Researcher: The target is an mRNA interferase from the Bacteroidota/Chlorobiota group, possibly just one domain of it. Its site combines helix, strand and loops, and faces a 92-residue minibinder.

The target sequence is: MKSKTIEIKQGDICLVDFNPTLSDEIKKIRPAIIINGDFAIGLDLKIVAPITTWKNDFEKIWWLYKLVPNKQNGLNVKSAVNCYQIRCISIERIVRKLGNESKELEEIIATAQNCIEIV

The starting binder is: MTEAEALREMERIAEDLARTGDYRATRRRVRRLLREVEGLPPDQVARMRRIARIVLRLAGLFEKRGPTSNLINQVEFIAREIGAVRRRVLRQ

The two are predicted to dock like this:
Amino acid sequence: MKSKTIEIKQGDICLVDFNPTLSDEIKKIRPAIIINGDFAIGLDLKIVAPITTWKNDFEKIWWLYKLVPNKQNGLNVKSAVNCYQIRCISIERIVRKLGNESKELEEIIATAQNCIEIV
Amino acid sequence: MTEAEALREMERIAEDLARTGDYRATRRRVRRLLREVEGLPPDQVARMRRIARIVLRLAGLFEKRGPTSNLINQVEFIAREIGAVRRRVLRQ
Repeated sequence: MKSKTIEIKQGDICLVDFNPTLSDEIKKIRPAIIINGDFAIGLDLKIVAPITTWKNDFEKIWWLYKLVPNKQNGLNVKSAVNCYQIRCISIERIVRKLGNESKELEEIIATAQNCIEIV
Repeated sequence: MTEAEALREMERIAEDLARTGDYRATRRRVRRLLREVEGLPPDQVARMRRIARIVLRLAGLFEKRGPTSNLINQVEFIAREIGAVRRRVLRQ
């Protein structure tokens, strides 16, 4: 059953099933933020950045964007958006929507852009 | 002005943005620098314009959101990368 009775939009934070992973990896279901534009193209694909729990060691790692949990974004703990591990996923991997991060979306997108800039 | 001198100035502009958050001064200094480099070879001008676009985008985010730790980290990274390019140019 697809979890998708609601249109998934840029900035949505969703619980995503990244399995199968190969080899001996444990199944991983993790939050991710939708970063692709809201283009009406009909593709069943999303570009996401995975989200993990914040650790103090991340403080100076520029591609790990710090997010504070709140009611709108649906996160429960201080988190890091990993803008270096962006990936394309099938919408079938989306378990459910947790919330939306519209307030810091531009900064998250800028962080991802910096990962692919020519300097 | 040489490319290396222009890169050093852009590096300082980014460092100052990270330190002060002064996005208005950043914009003025970038625009002035771009005028000063118009006489450089086209590939060097193109590089300066690419770097300027990045710095101006970050300055715009400082205007909207202020000097958050996330934005400061990104600007500090960009400043370091500009410095790396400058050092590569100077190895000639």

How do the two meet?

Modeller: Every structure and effect here is predicted by a model, with no binding measurements behind it. The binder's third helix lies along the target's C-terminal stretch, from K103 past the acidic E106, E107 and E117 to V119. Its fourth helix shares that stretch and also reaches target E59, K60, W62, Y65 and K66. Each design is compared with its parent, the best design so far.

Researcher: What does F77P do in the binder's fourth helix?

Modeller: It is expected to hurt. The phenylalanine rests against target W62, whereas the proline design cannot be placed reliably on the target. Proline removes the aromatic surface and lacks the backbone NH a helix needs, and either loss could be responsible.

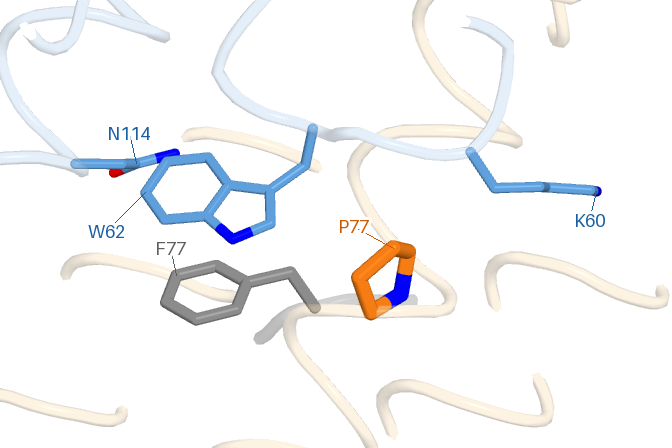
F77P is shown near target K60, W62 and N114, with the old side chain gray, the new one orange and target residues blue. Only one of the repeated predictions is pictured each time, with dashes for its possible hydrogen bonds; the description keeps to bonds found in a majority of the models.

Researcher: And E81W, a turn further along?

Modeller: This change is also expected to hurt. The glutamate only grazes target V119, and with tryptophan the binder's placement becomes uncertain. The large ring may be hard to accommodate.

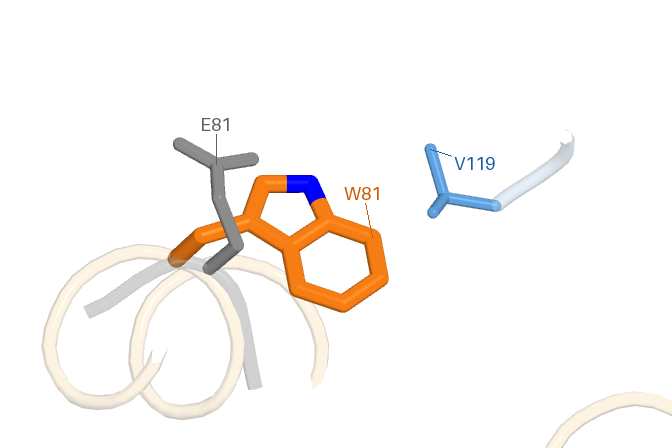
E81W is shown beside target V119.

Researcher: What about E81K?

Modeller: Lysine is expected to help, and this design becomes the parent. It lies against target V119 and donates a hydrogen bond to the backbone of E117. A flexible, positive side chain probably suits this spot because it can reach a backbone carbonyl, to which a charged glutamate has no hydrogen to offer.

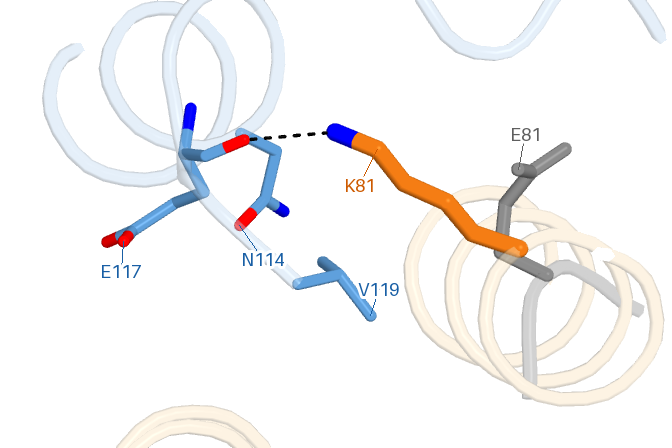
E81K is shown with target N114, E117 and V119.

Researcher: How does L61F fare in the third helix?

Modeller: It is expected to help, so it is carried forward with K81. Leucine touches target E106 and E107, and phenylalanine extends that contact to A110. The broader ring plausibly covers the surface left open by the small alanine. Binder R57 also shifts its packing from target Q113 to A110.

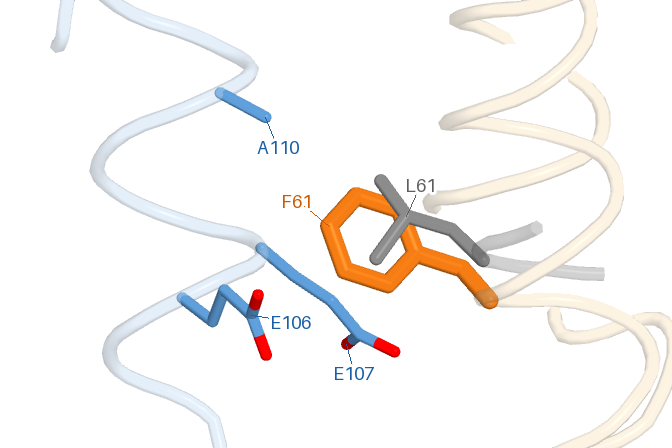
L61F appears alongside target E106, E107 and A110.

Researcher: What happens with N70H, early in the fourth helix?

Modeller: That is expected to hurt badly. Asparagine sits against target Y65 and K66 and hydrogen-bonds to the K66 backbone. Histidine keeps Y65 but leaves K66 and bonds to T111. Among other shifts, binder E76 loses its salt bridge to target K60. The new bond seems a poor substitute for the hold on the strand.

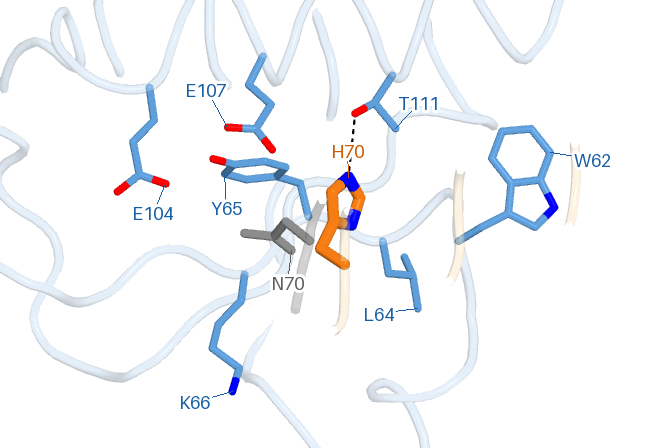
N70H is shown among target residues including Y65, K66 and T111.

Researcher: And shortening the binder's glutamine with Q74N?

Modeller: Little difference is expected, and the parent stays. Both side chains reach from the fourth helix to touch target T111 and hydrogen-bond to N114 and the W62 backbone. Asparagine adds a bond to T111 without evident benefit, so either amide appears to serve.

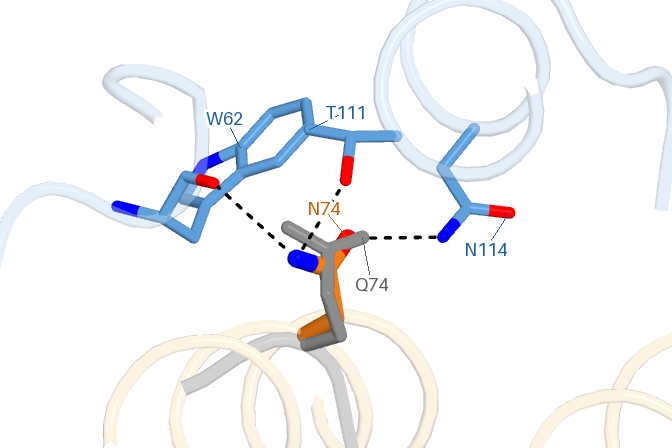
Q74N is drawn with target W62, T111 and N114.

Researcher: What about F61V together with N73G?

Modeller: The pair is expected to hurt severely. In the parent, binder F61 covers target E106, E107 and A110, while binder N73 touches K60 and W62 and hydrogen-bonds to K60 and the E59 backbone. With both changed, no dependable arrangement emerges. Valine offers less surface and glycine may loosen the helix, but their effects cannot be separated.

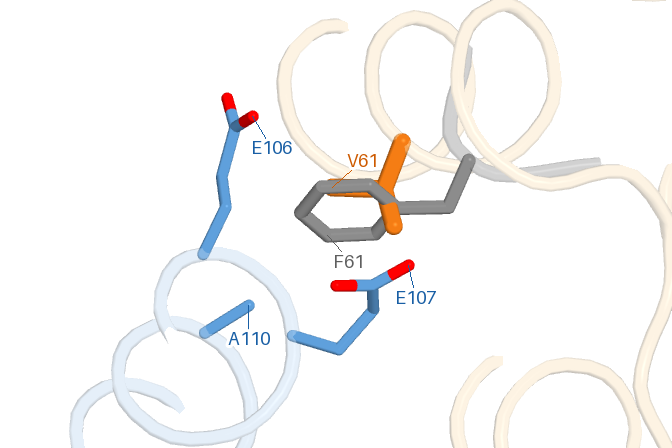
F61V is shown against target E106, E107 and A110.

Researcher: How does N73Q do alone?

Modeller: It is expected to hurt. Glutamine retains the bond to the target's E59 backbone and still touches K60 and W62. However, the hydrogen bond to K60 disappears, as does binder E76's salt bridge to that lysine. The extra methylene may upset the polar geometry around it.

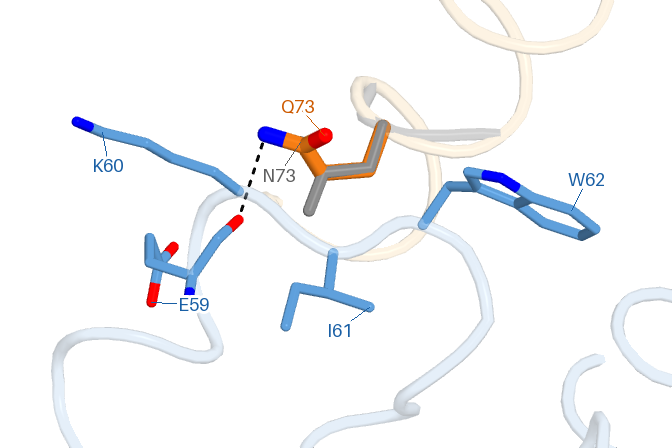
N73Q appears with target E59, K60, I61 and W62.

Researcher: And N70V?

Modeller: Valine is expected to hurt a great deal, and it leaves the complex without a reliable structure. Its side chain cannot make asparagine's hydrogen bond to the target's K66 backbone. Histidine loses that bond too, which suggests this position needs a donor of a particular size and shape.

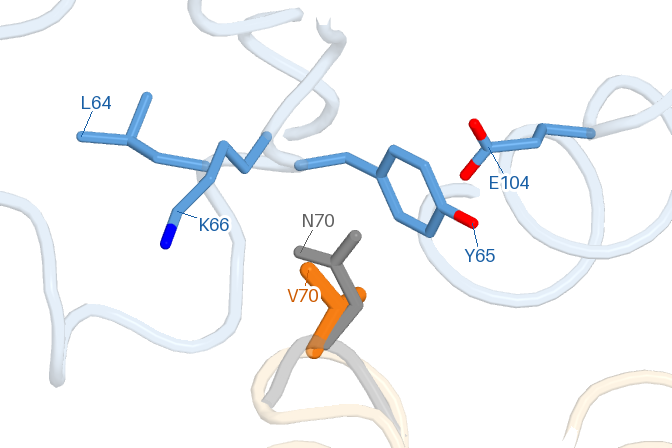
N70V is laid onto the parent's pose, near target L64, Y65, K66 and E104.

Researcher: What comes of combining L58Y and V85A?

Modeller: Together they are expected to help greatly, and both enter the parent. On the third helix, L58 has no consistent target contact, while tyrosine reaches A110 and hydrogen-bonds to N114. On the fourth, alanine touches target V119 just as valine does. Binder R47, S69 and Q74 gain hydrogen bonds, though R53 and R57 give up contacts. Tyrosine's ring and hydroxyl offer a plausible explanation, but neither change is seen alone, so the credit belongs to the pair.

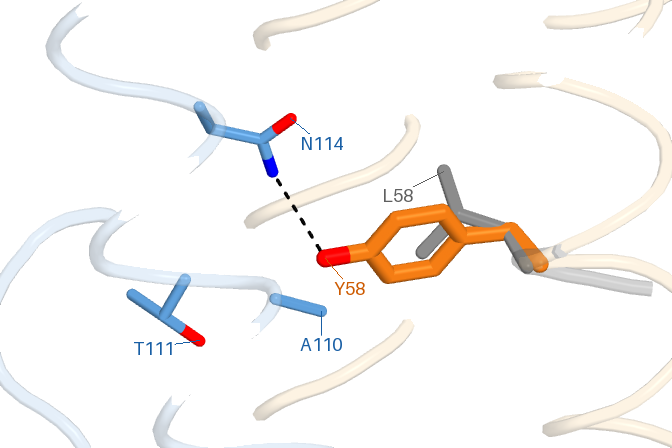
L58Y is shown with target A110, T111 and N114.

Researcher: What does reversing a charge with R80E do?

Modeller: The expected effect is neutral, so the parent keeps arginine. That fourth-helix residue only brushes target W62, and glutamate makes no lasting contact. The position is probably too peripheral for its charge to matter much.

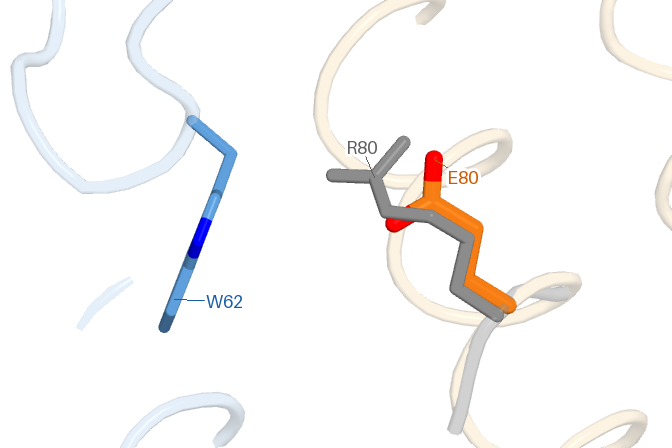
R80E is drawn beside target W62.

Researcher: How about Y58V with R65W, both in the third helix?

Modeller: This design is expected to hurt. Valine loses tyrosine's contacts with target A110 and N114. Tryptophan, like arginine, lies against target K103, E104 and E107, but it drops the bond to the K103 backbone and trades the E107 salt bridge for a hydrogen bond. Binder K64 and N73 also lose polar contacts. Removing tyrosine may be the cost, though tryptophan could contribute.

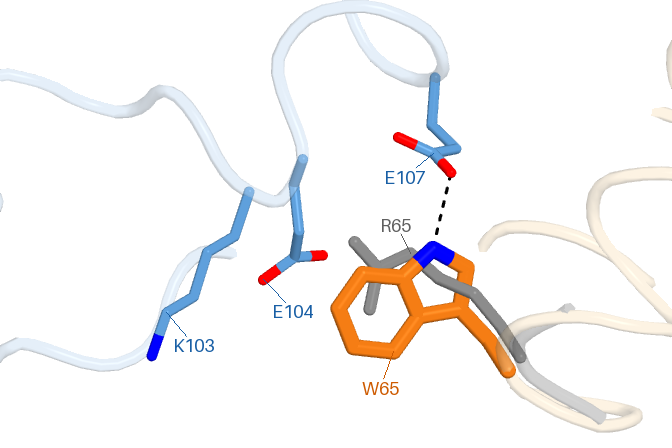
R65W is shown near target K103, E104 and E107.

Researcher: And K64R, next door on the binder?

Modeller: It is expected neither to help nor to hurt, and it is not kept. Both residues form a salt bridge with target E106, so the two positive side chains look interchangeable here.

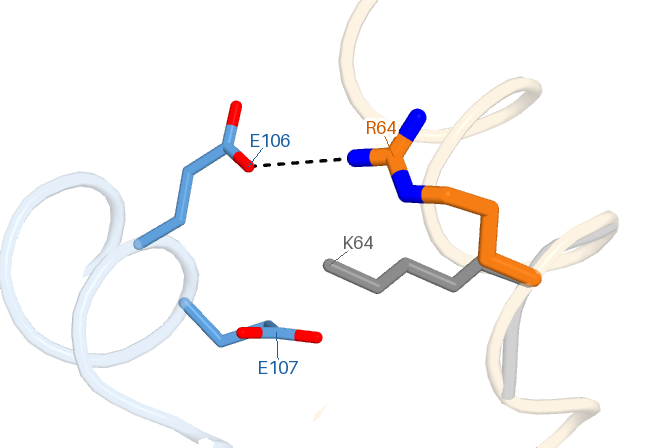
K64R appears beside target E106 and E107.

Researcher: What does I82P do in the fourth helix?

Modeller: Proline is expected to hurt substantially. Isoleucine hardly reaches target V119, and proline has no persistent contact, so little is lost directly. Yet binder R47 and R50 lose their hydrogen bonds to the backbone of target V119 and I118, even as binder R53 and Q74 gain contacts. Proline may distort its helix and disturb how the neighbouring one meets the target's tail.

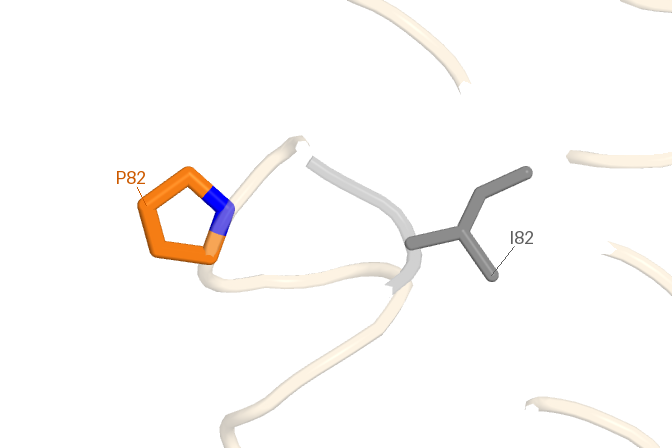
I82P is shown with the old binder laid onto the new pose and no target residue close enough to draw.

Researcher: How does K81F compare with the parent?

Modeller: It is expected to hurt. Phenylalanine preserves the contact with target V119 but loses lysine's backbone hydrogen bond, which in this parent goes to N114. Several polar contacts also rearrange elsewhere. Taken with glutamate and tryptophan, this suggests a preference for a slender, positive donor.

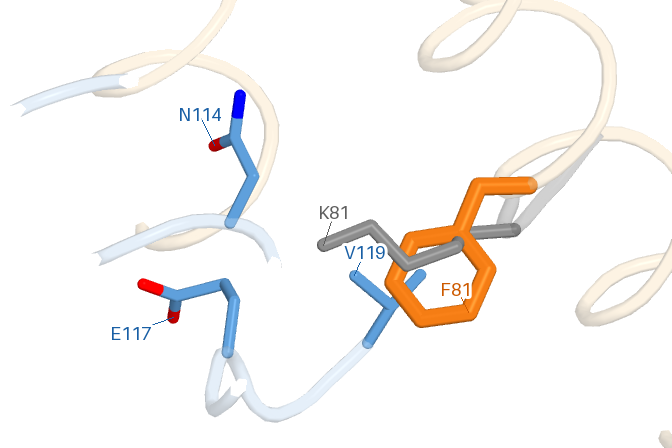
K81F is drawn with target N114, E117 and V119.

Researcher: What about R65H?

Modeller: No real change is expected, and the parent stands. Histidine touches and hydrogen-bonds to target E107, giving up arginine's salt bridge there and its contacts with K103 and E104. It also removes a positive charge from beside target K103, which might offset those losses.

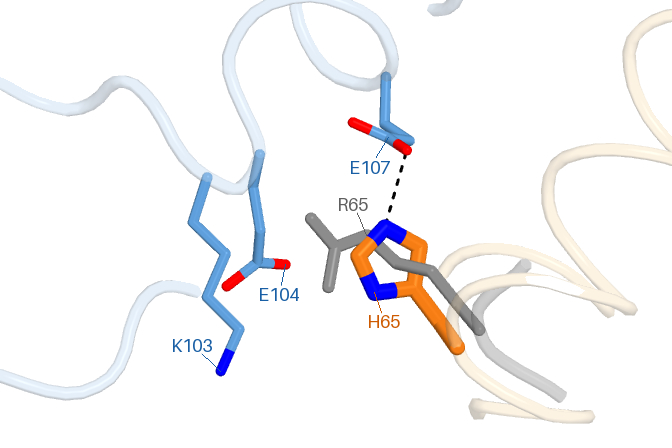
R65H is shown with target K103, E104 and E107.

Researcher: And R65N?

Modeller: That too is expected to be neutral, so arginine remains. Asparagine makes only a hydrogen bond to target E107, while binder L71 gains contact with the same glutamate. Arginine's wider reach appears dispensable.

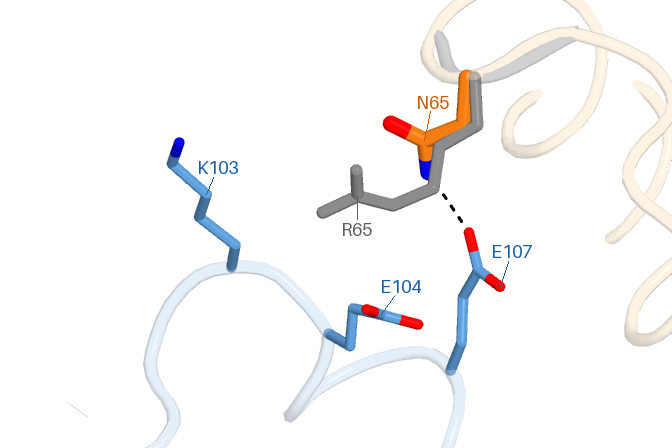
R65N appears near target K103, E104 and E107.

Researcher: Which design comes out best overall?

Modeller: The one carrying L58Y, L61F, E81K and V85A, which together are expected to help greatly relative to the start.

Its sequence is: MTEAEALREMERIAEDLARTGDYRATRRRVRRLLREVEGLPPDQVARMRRIARIVLRYAGFFEKRGPTSNLINQVEFIARKIGAARRRVLRQ

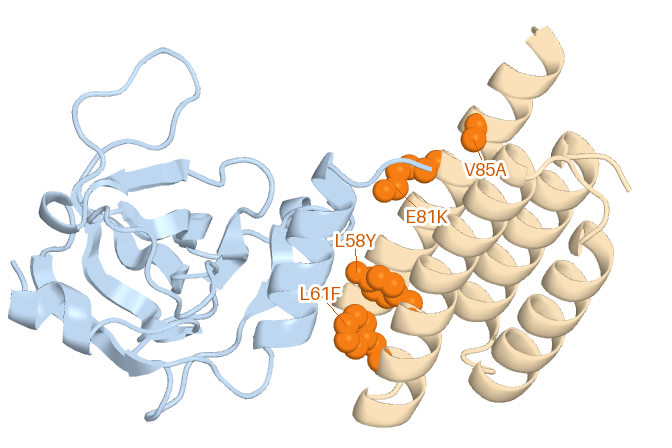
The whole final complex is shown with the target pale blue, the binder pale orange and the side chains that differ from the start as orange spheres.

Researcher: So what does this target want from a binder?

Modeller: The predictions favor aromatic rings at binder position 61, over target E106, E107 and A110, and at 77, against W62. They also favor tyrosine at 58, reaching target A110 and N114, although that evidence comes only from paired changes.

Around those rings, they favor well-placed hydrogen bonds to the target's backbone: asparagine at binder 70 for K66, asparagine at 73 for E59, and lysine at 81 for N114 or E117. There is more freedom elsewhere on the binder, with either amide at 74, lysine or arginine at 64, either charge at 80, and arginine, histidine or asparagine at 65 facing target E107.

They disfavor proline at 77 or 82 in the binder's fourth helix, aromatic or acidic residues at 81, histidine or valine at 70, a longer amide at 73, and trimming 61 and 73 together.